Side-chain changes in an antibody Fv modelled against Killer protein

The target, Killer protein from Pseudomonadota (possibly a single domain of it): MIKKFRHKGLKRFFDDPRYTDKRGISAIIADRLIVILDALDTIEKAEEMDIVGLYFHGLKGQRKGEYSVRVTGNWRITWRMDGNDVIDLNLEDYH

The starting binder, an antibody Fv with heavy and light variable domains: VH: QVQLQQSGTELKKPGASVKISCKATGYTYTFIIIEWIKQRPGHGLEWIGEIDLRDGSTNYNENFKGKATFTANTSSNTVYMQLSSLTSEDSAVYYCAREGSGIVFAYWGQGTLVTVSA VL: DIVMTQSQKFMSTSVGDRVSVTCKASQNVDDELAWYQEKPGQSPKTLIYSIDDRASGVPDRFTGSASGTDFTLTITNVQSEDLAEYFCQQGHRLPFTFGGGTKLEIK

The site on the target spanned helices (I28, R32, V35), strands (H57, G58, L59, R70, T72, R76) and loops (D50, V52 through F56, K60, G73, N74, Y94, H95). It mixed aromatic and aliphatic surface with several basic side chains. Antibody residues are labelled heavy or light and numbered sequentially along each chain.

All structures and binding effects described here were inferred by computation, and none was observed in an experiment. A script chose each change and applied it to the best design so far, called the reference. The starting Fv was the initial reference, and it could not be placed on the target with confidence.

The first candidate changed R to D at light position 93, in CDR-L3, reversing the charge of a residue with no assignable contacts. It underperformed in silico and was set aside. Its placement remained uncertain, so no particular interaction could account for the result.

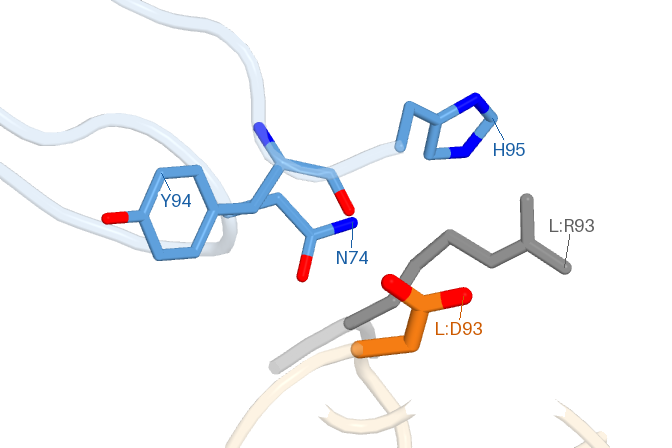
The R to D change at light 93 is shown with target N74, Y94 and H95, with the old side chain in gray, the new one in orange and target residues in blue. Each close-up shows one of several predicted models, with close polar atoms joined by dashes; the text goes by what most predictions agree on, which may be fewer bonds.

In CDR-H3, a candidate changed S to G at heavy position 101, where the serine had no established partner. Predicted affinity was essentially unchanged, and serine stayed. The glycine only grazed target D50 and F56. At this stage, the hydroxyl apparently contributed little that a more flexible backbone could not make up for.

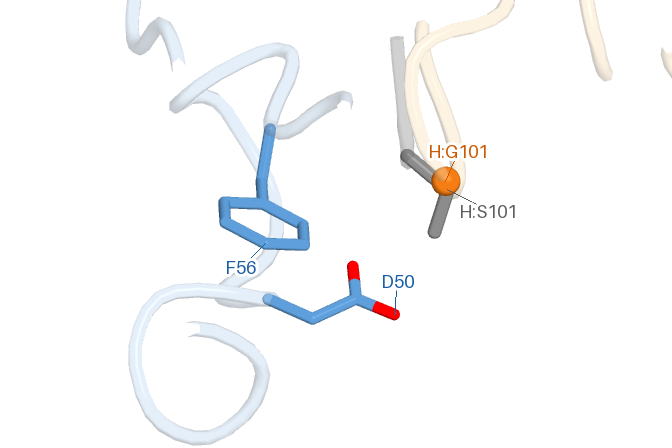
The S to G change at heavy 101 is shown with target D50 and F56.

Another candidate changed Y to L at heavy position 29, in CDR-H1. What the tyrosine touched was unknown. The result was a predicted loss, and the change was dropped. With no reliable pose for the leucine variant either, it was unclear whether the ring had served the interface or the shape of its own loop.

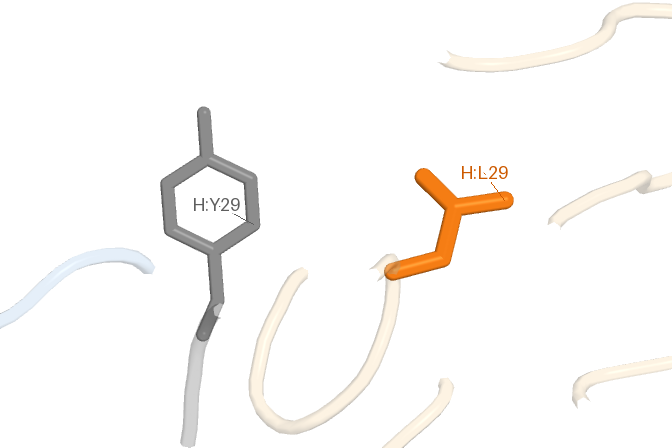
The Y to L change at heavy 29 is shown with the old binder laid onto the new pose and no target residue close enough to be drawn.

The unplaced arginine of CDR-L3 was varied again, with R to S at light position 93. This candidate was inferior by the score and had no dependable pose. Since a neutral residue and an acidic one had both fallen short, an added negative charge could not be the whole explanation. The length or positive charge of arginine may have been useful, and it was retained.

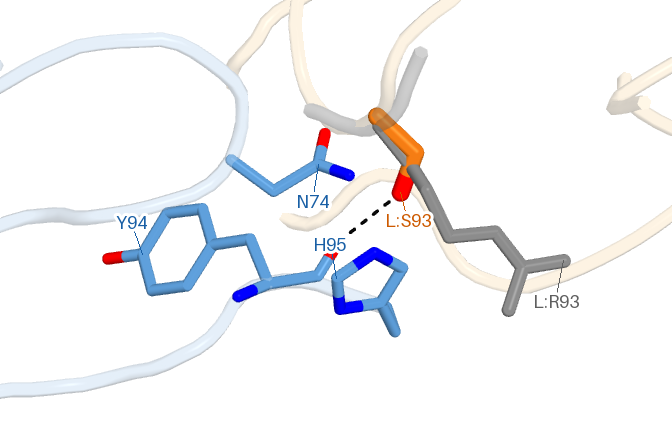
The R to S change at light 93 is shown with target N74, Y94 and H95.

A change of F to Y at heavy position 31 added a hydroxyl to a CDR-H1 ring whose contacts were still undefined. The candidate was predicted to bind more weakly and was discarded. Its pose was also unresolved. A hydroxyl buried without a hydrogen-bonding partner is costly, which offered a possible reason, though an unconfirmed one.

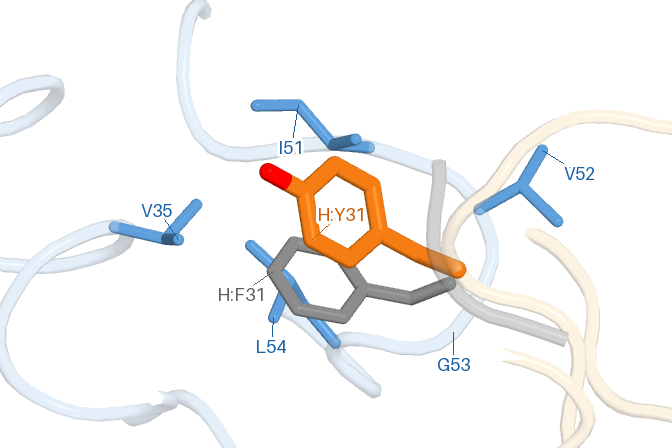
The F to Y change at heavy 31 is shown with target V35, I51, V52, G53 and L54.

In CDR-L2, a candidate changed S to D at light position 50, another residue without known contacts. Predicted affinity fell, so the serine remained. No trustworthy pose emerged to explain this. The loop already carried light D52 and D53, and a further carboxylate may have crowded like charges together.

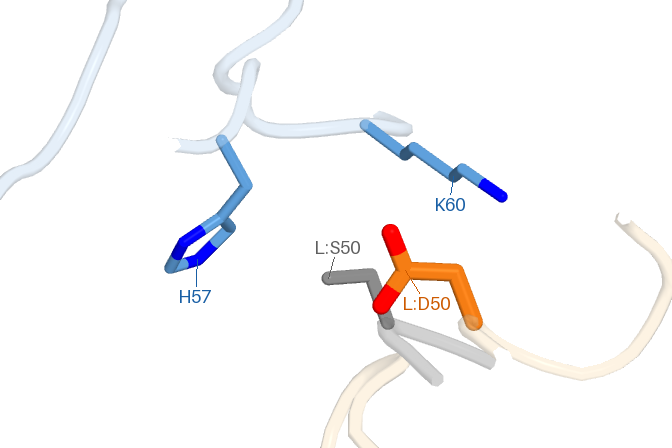
The S to D change at light 50 is shown with target H57 and K60.

The next candidate changed G to A at heavy position 102, where the CDR-H3 glycine had no defined position against the target. It was inferior by the score and was not kept. The complex stayed poorly determined. Glycine allows close approaches and backbone angles that even a methyl group can hinder, and the loop may have needed that freedom.

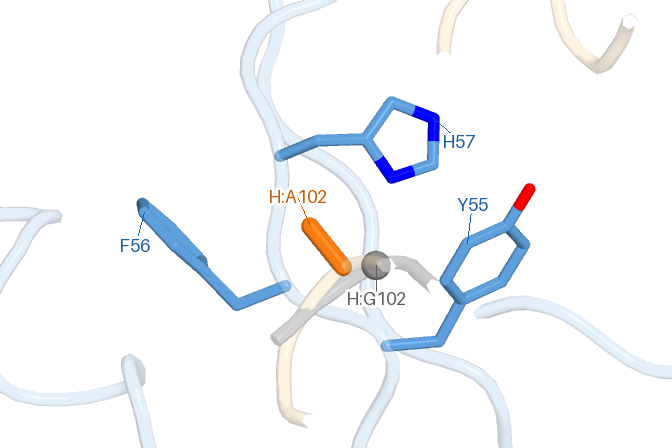
The G to A change at heavy 102 is shown with target Y55, F56 and H57.

Near the start of the same loop, a candidate changed E to N at heavy position 99. The glutamate had no identifiable contacts. This candidate outperformed the starting Fv in silico and became the reference. The complex now had a credible pose, with heavy N99 lying against target Y55. A shorter, neutral amide probably suited that aromatic surface better than a carboxylate, which is expensive to strip of water.

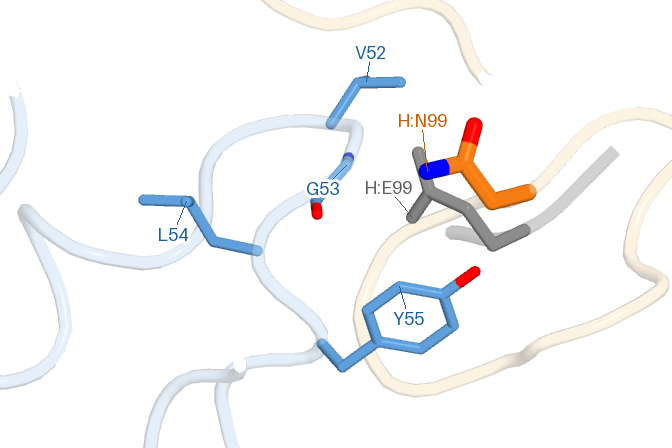
The E to N change at heavy 99 is shown with target V52, G53, L54 and Y55.

On this reference, a candidate changed S to I at heavy position 101, where the serine was now hydrogen-bonded to target D50. The predicted loss was large, and serine was kept. The Fv could no longer be placed reliably. Isoleucine could not donate the hydrogen bond, but glycine had lacked it too and had been tolerated in the starting Fv. Branched, nonpolar bulk beside the target's carboxylate was therefore the likelier problem.

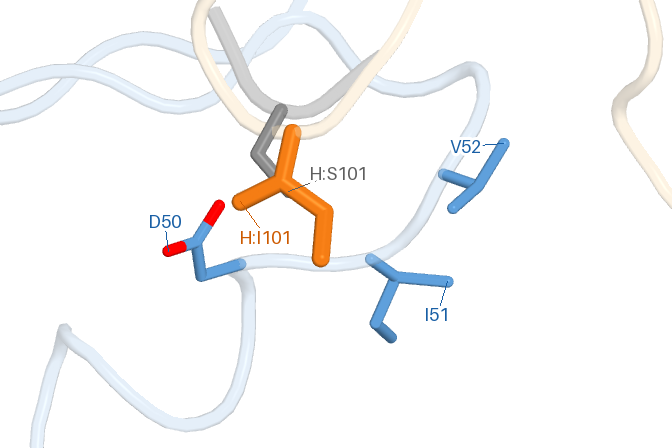
The S to I change at heavy 101 is shown with target D50, I51 and V52.

Another candidate changed H to Y at light position 92. This CDR-L3 histidine rested against target Y94 and made a backbone hydrogen bond to target R76. Predicted affinity fell sharply, and the change was rejected. No well-defined pose survived. Tyrosine has the same backbone groups, so its larger ring may have failed to fit beside Y94 and displaced the loop.

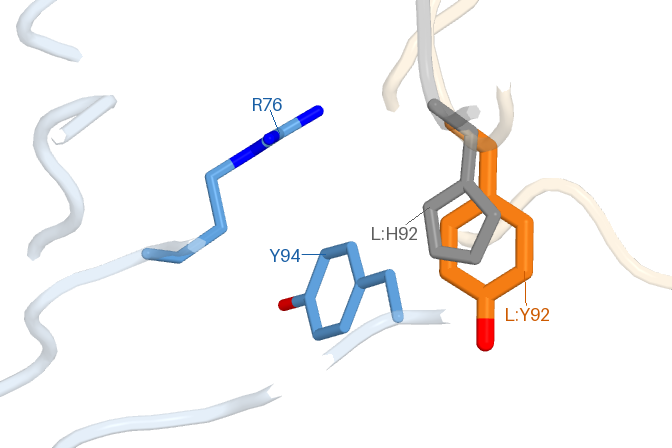
The H to Y change at light 92 is shown with target R76 and Y94.

A change of E to P at heavy position 35 replaced a CDR-H1 glutamate that only brushed target Y55 and R70. The candidate was level with the reference by the score and was not carried forward. Proline made no persistent contact with the target, while elsewhere light D31 came to rest against target L59. The glutamate's marginal contacts seemed to be worth little in this arrangement.

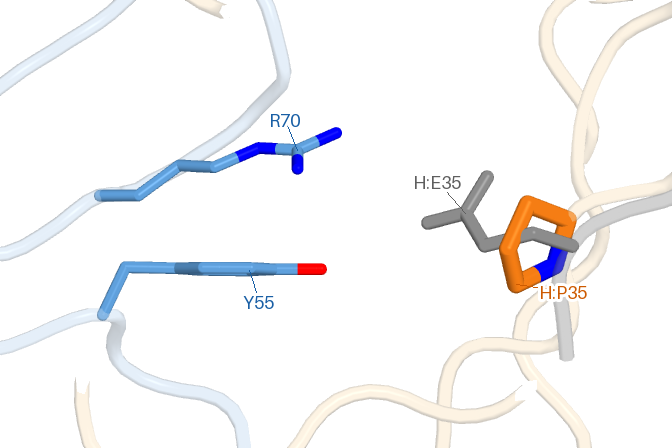
The E to P change at heavy 35 is shown with target Y55 and R70.

Back in CDR-H3, a candidate changed V to I at heavy position 104, where valine lay against target Y55. There was no clear predicted gain or loss, and valine stayed. Isoleucine met the same ring, although a hydrogen bond from light D31 to target H57 disappeared. Either branched hydrophobe appeared adequate here, with no evident reward for the extra carbon.

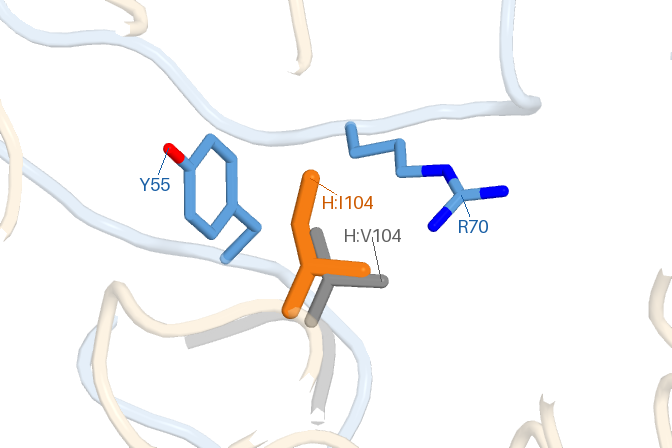
The V to I change at heavy 104 is shown with target Y55 and R70.

In CDR-H2, a candidate changed S to I at heavy position 57, where the serine formed a hydrogen bond with target R32. It was predicted to bind more tightly and became the reference, carrying heavy N99 with it. The isoleucine itself made only glancing contact with target I28, R32 and T72, but the surrounding interface shifted. Heavy F31 settled against target R32, heavy N59 hydrogen-bonded to target T72, and heavy G102 formed a backbone-to-backbone hydrogen bond with target F56. An unfavorable approach between heavy R54 and target R32, both positive, was relieved, while the hydrogen bond between light D31 and target H57 was lost. The benefit probably came from this reseating of the Fv more than from the isoleucine's own contacts.

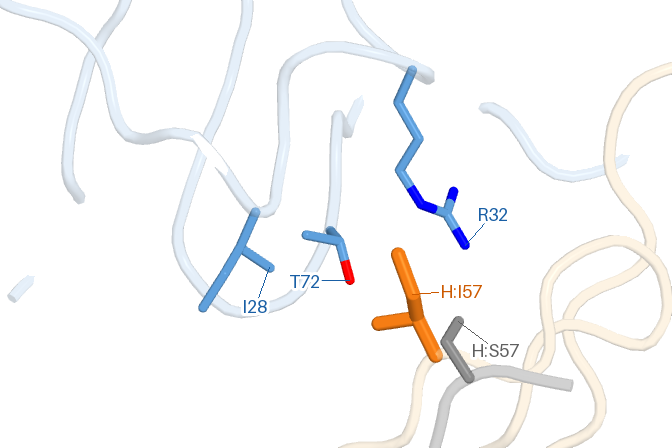
The S to I change at heavy 57 is shown with target I28, R32 and T72.

A nearby change, N to K at heavy position 59, replaced the amide that was hydrogen-bonded to target T72. The candidate was far inferior by the score and was discarded. Its placement became uncertain. Lysine may have broken the hydrogen bond, and it plausibly brought an unwelcome positive charge near target R70.

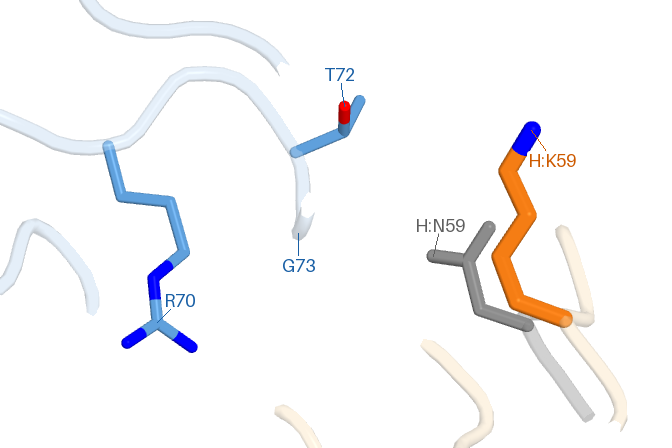
The N to K change at heavy 59 is shown with target R70, T72 and G73.

In CDR-L3, a candidate changed G to L at light position 91, where the glycine backbone was hydrogen-bonded to target R76. Predicted affinity rose greatly, and this design became the reference, retaining heavy N99 and I57. Leucine preserved the backbone bond, and the new contacts appeared on the heavy chain. Heavy E35 hydrogen-bonded to target Y55, and heavy N99 and I103 pressed against that ring. Heavy V104 lost its packing on Y55, as did heavy D52 on target R32. The leucine may have filled space between the light and heavy loops and steadied the pocket around Y55, an indirect effect that its own target contact did not reveal.

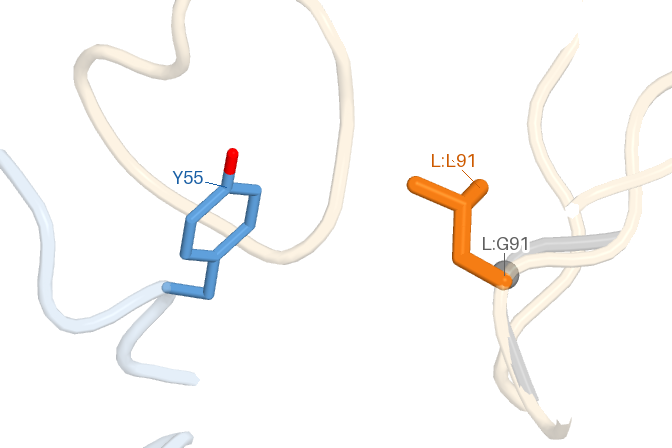
The G to L change at light 91 is shown with target Y55.

A candidate then changed D to N at light position 31, in CDR-L1. The aspartate lay against target L59 and K60 and hydrogen-bonded to the K60 backbone. Predicted affinity held about steady, and the reference stood. Asparagine remained against K60 but bonded to the backbone of target G58 instead. A small polar group seemed sufficient here, with or without a charge.

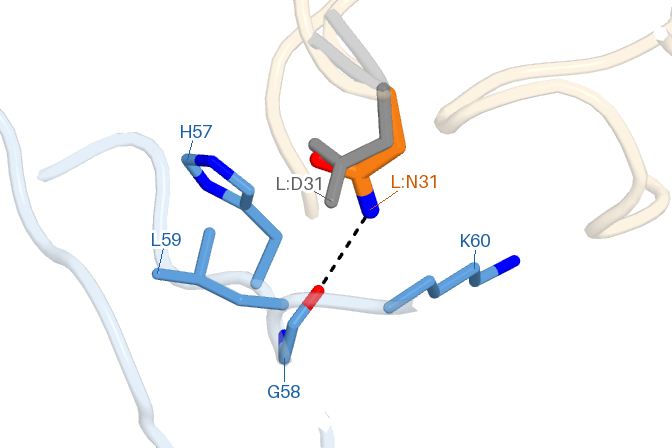
The D to N change at light 31 is shown with target H57, G58, L59 and K60.

The asparagine bonded to target T72 was varied again, with N to Y at heavy position 59. The candidate performed much like the reference in silico and was not adopted. Tyrosine kept a hydrogen bond to T72 and added packing against target T72 and G73, to no clear advantage. Since so large a residue was accommodated, the earlier result with lysine more likely reflected charge or a lost hydrogen bond than size.

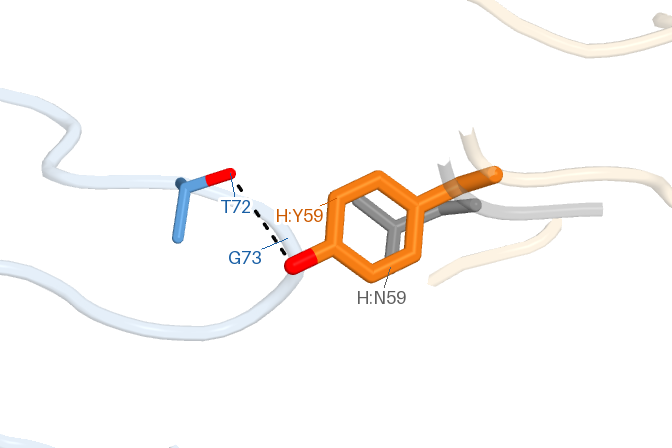
The N to Y change at heavy 59 is shown with target T72 and G73.

The best design overall combined E to N at heavy 99, S to I at heavy 57 and G to L at light 91. It was far superior to the starting Fv by the score, and its interface was modelled with confidence.

Its sequence: VH: QVQLQQSGTELKKPGASVKISCKATGYTYTFIIIEWIKQRPGHGLEWIGEIDLRDGITNYNENFKGKATFTANTSSNTVYMQLSSLTSEDSAVYYCARNGSGIVFAYWGQGTLVTVSA VL: DIVMTQSQKFMSTSVGDRVSVTCKASQNVDDELAWYQEKPGQSPKTLIYSIDDRASGVPDRFTGSASGTDFTLTITNVQSEDLAEYFCQQLHRLPFTFGGGTKLEIK

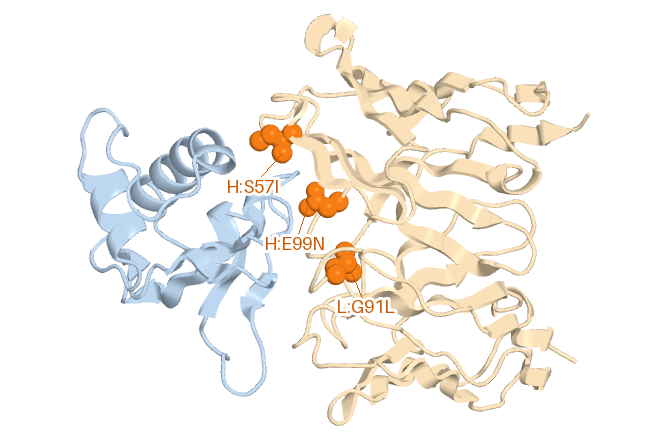
The whole final complex is shown with the target in pale blue, the binder in pale orange and the side chains that differ from the start as orange spheres.

The predictions favored an interface built around target Y55, enclosed by heavy I33, N99 and I103 and hydrogen-bonded by heavy E35. A neutral amide was preferred to glutamate at heavy 99, where it also bonded to the backbone of target G53. Small residues suited heavy 101 and 102, with serine reaching target D50 and glycine pairing with the F56 backbone. Aromatic rings were favored at heavy 29, against target V52, and heavy 31, against target R32, V35, G53 and L54. Aliphatic side chains were preferred at heavy 57, beside target R32, and at light 91.

Around this core, the modelled salt bridges paired heavy E35 and E50 with target R70, heavy D52 with R32, light E32 with R76, and light D52 and D53 with K60. Their individual worth was not established, and heavy E35 had been replaceable before its contacts tightened. CDR-L3 held target R76 and N74 through backbone hydrogen bonds, with light H92 against target Y94 and light R93 against Y94 and H95. Heavy 59 called for a neutral hydrogen-bonding partner for target T72.

The predictions weighed most strongly against branched bulk at heavy 101, tyrosine at light 92 and lysine at heavy 59. In the less certain starting background, they also disfavored leucine at heavy 29, a hydroxyl on heavy F31, a methyl at heavy 102, aspartate at light 50, and aspartate or serine at light 93. Basic as the site was, the computed gains came from neutral side chains that appeared to improve the fit of the loops, and neither added acid was predicted to help.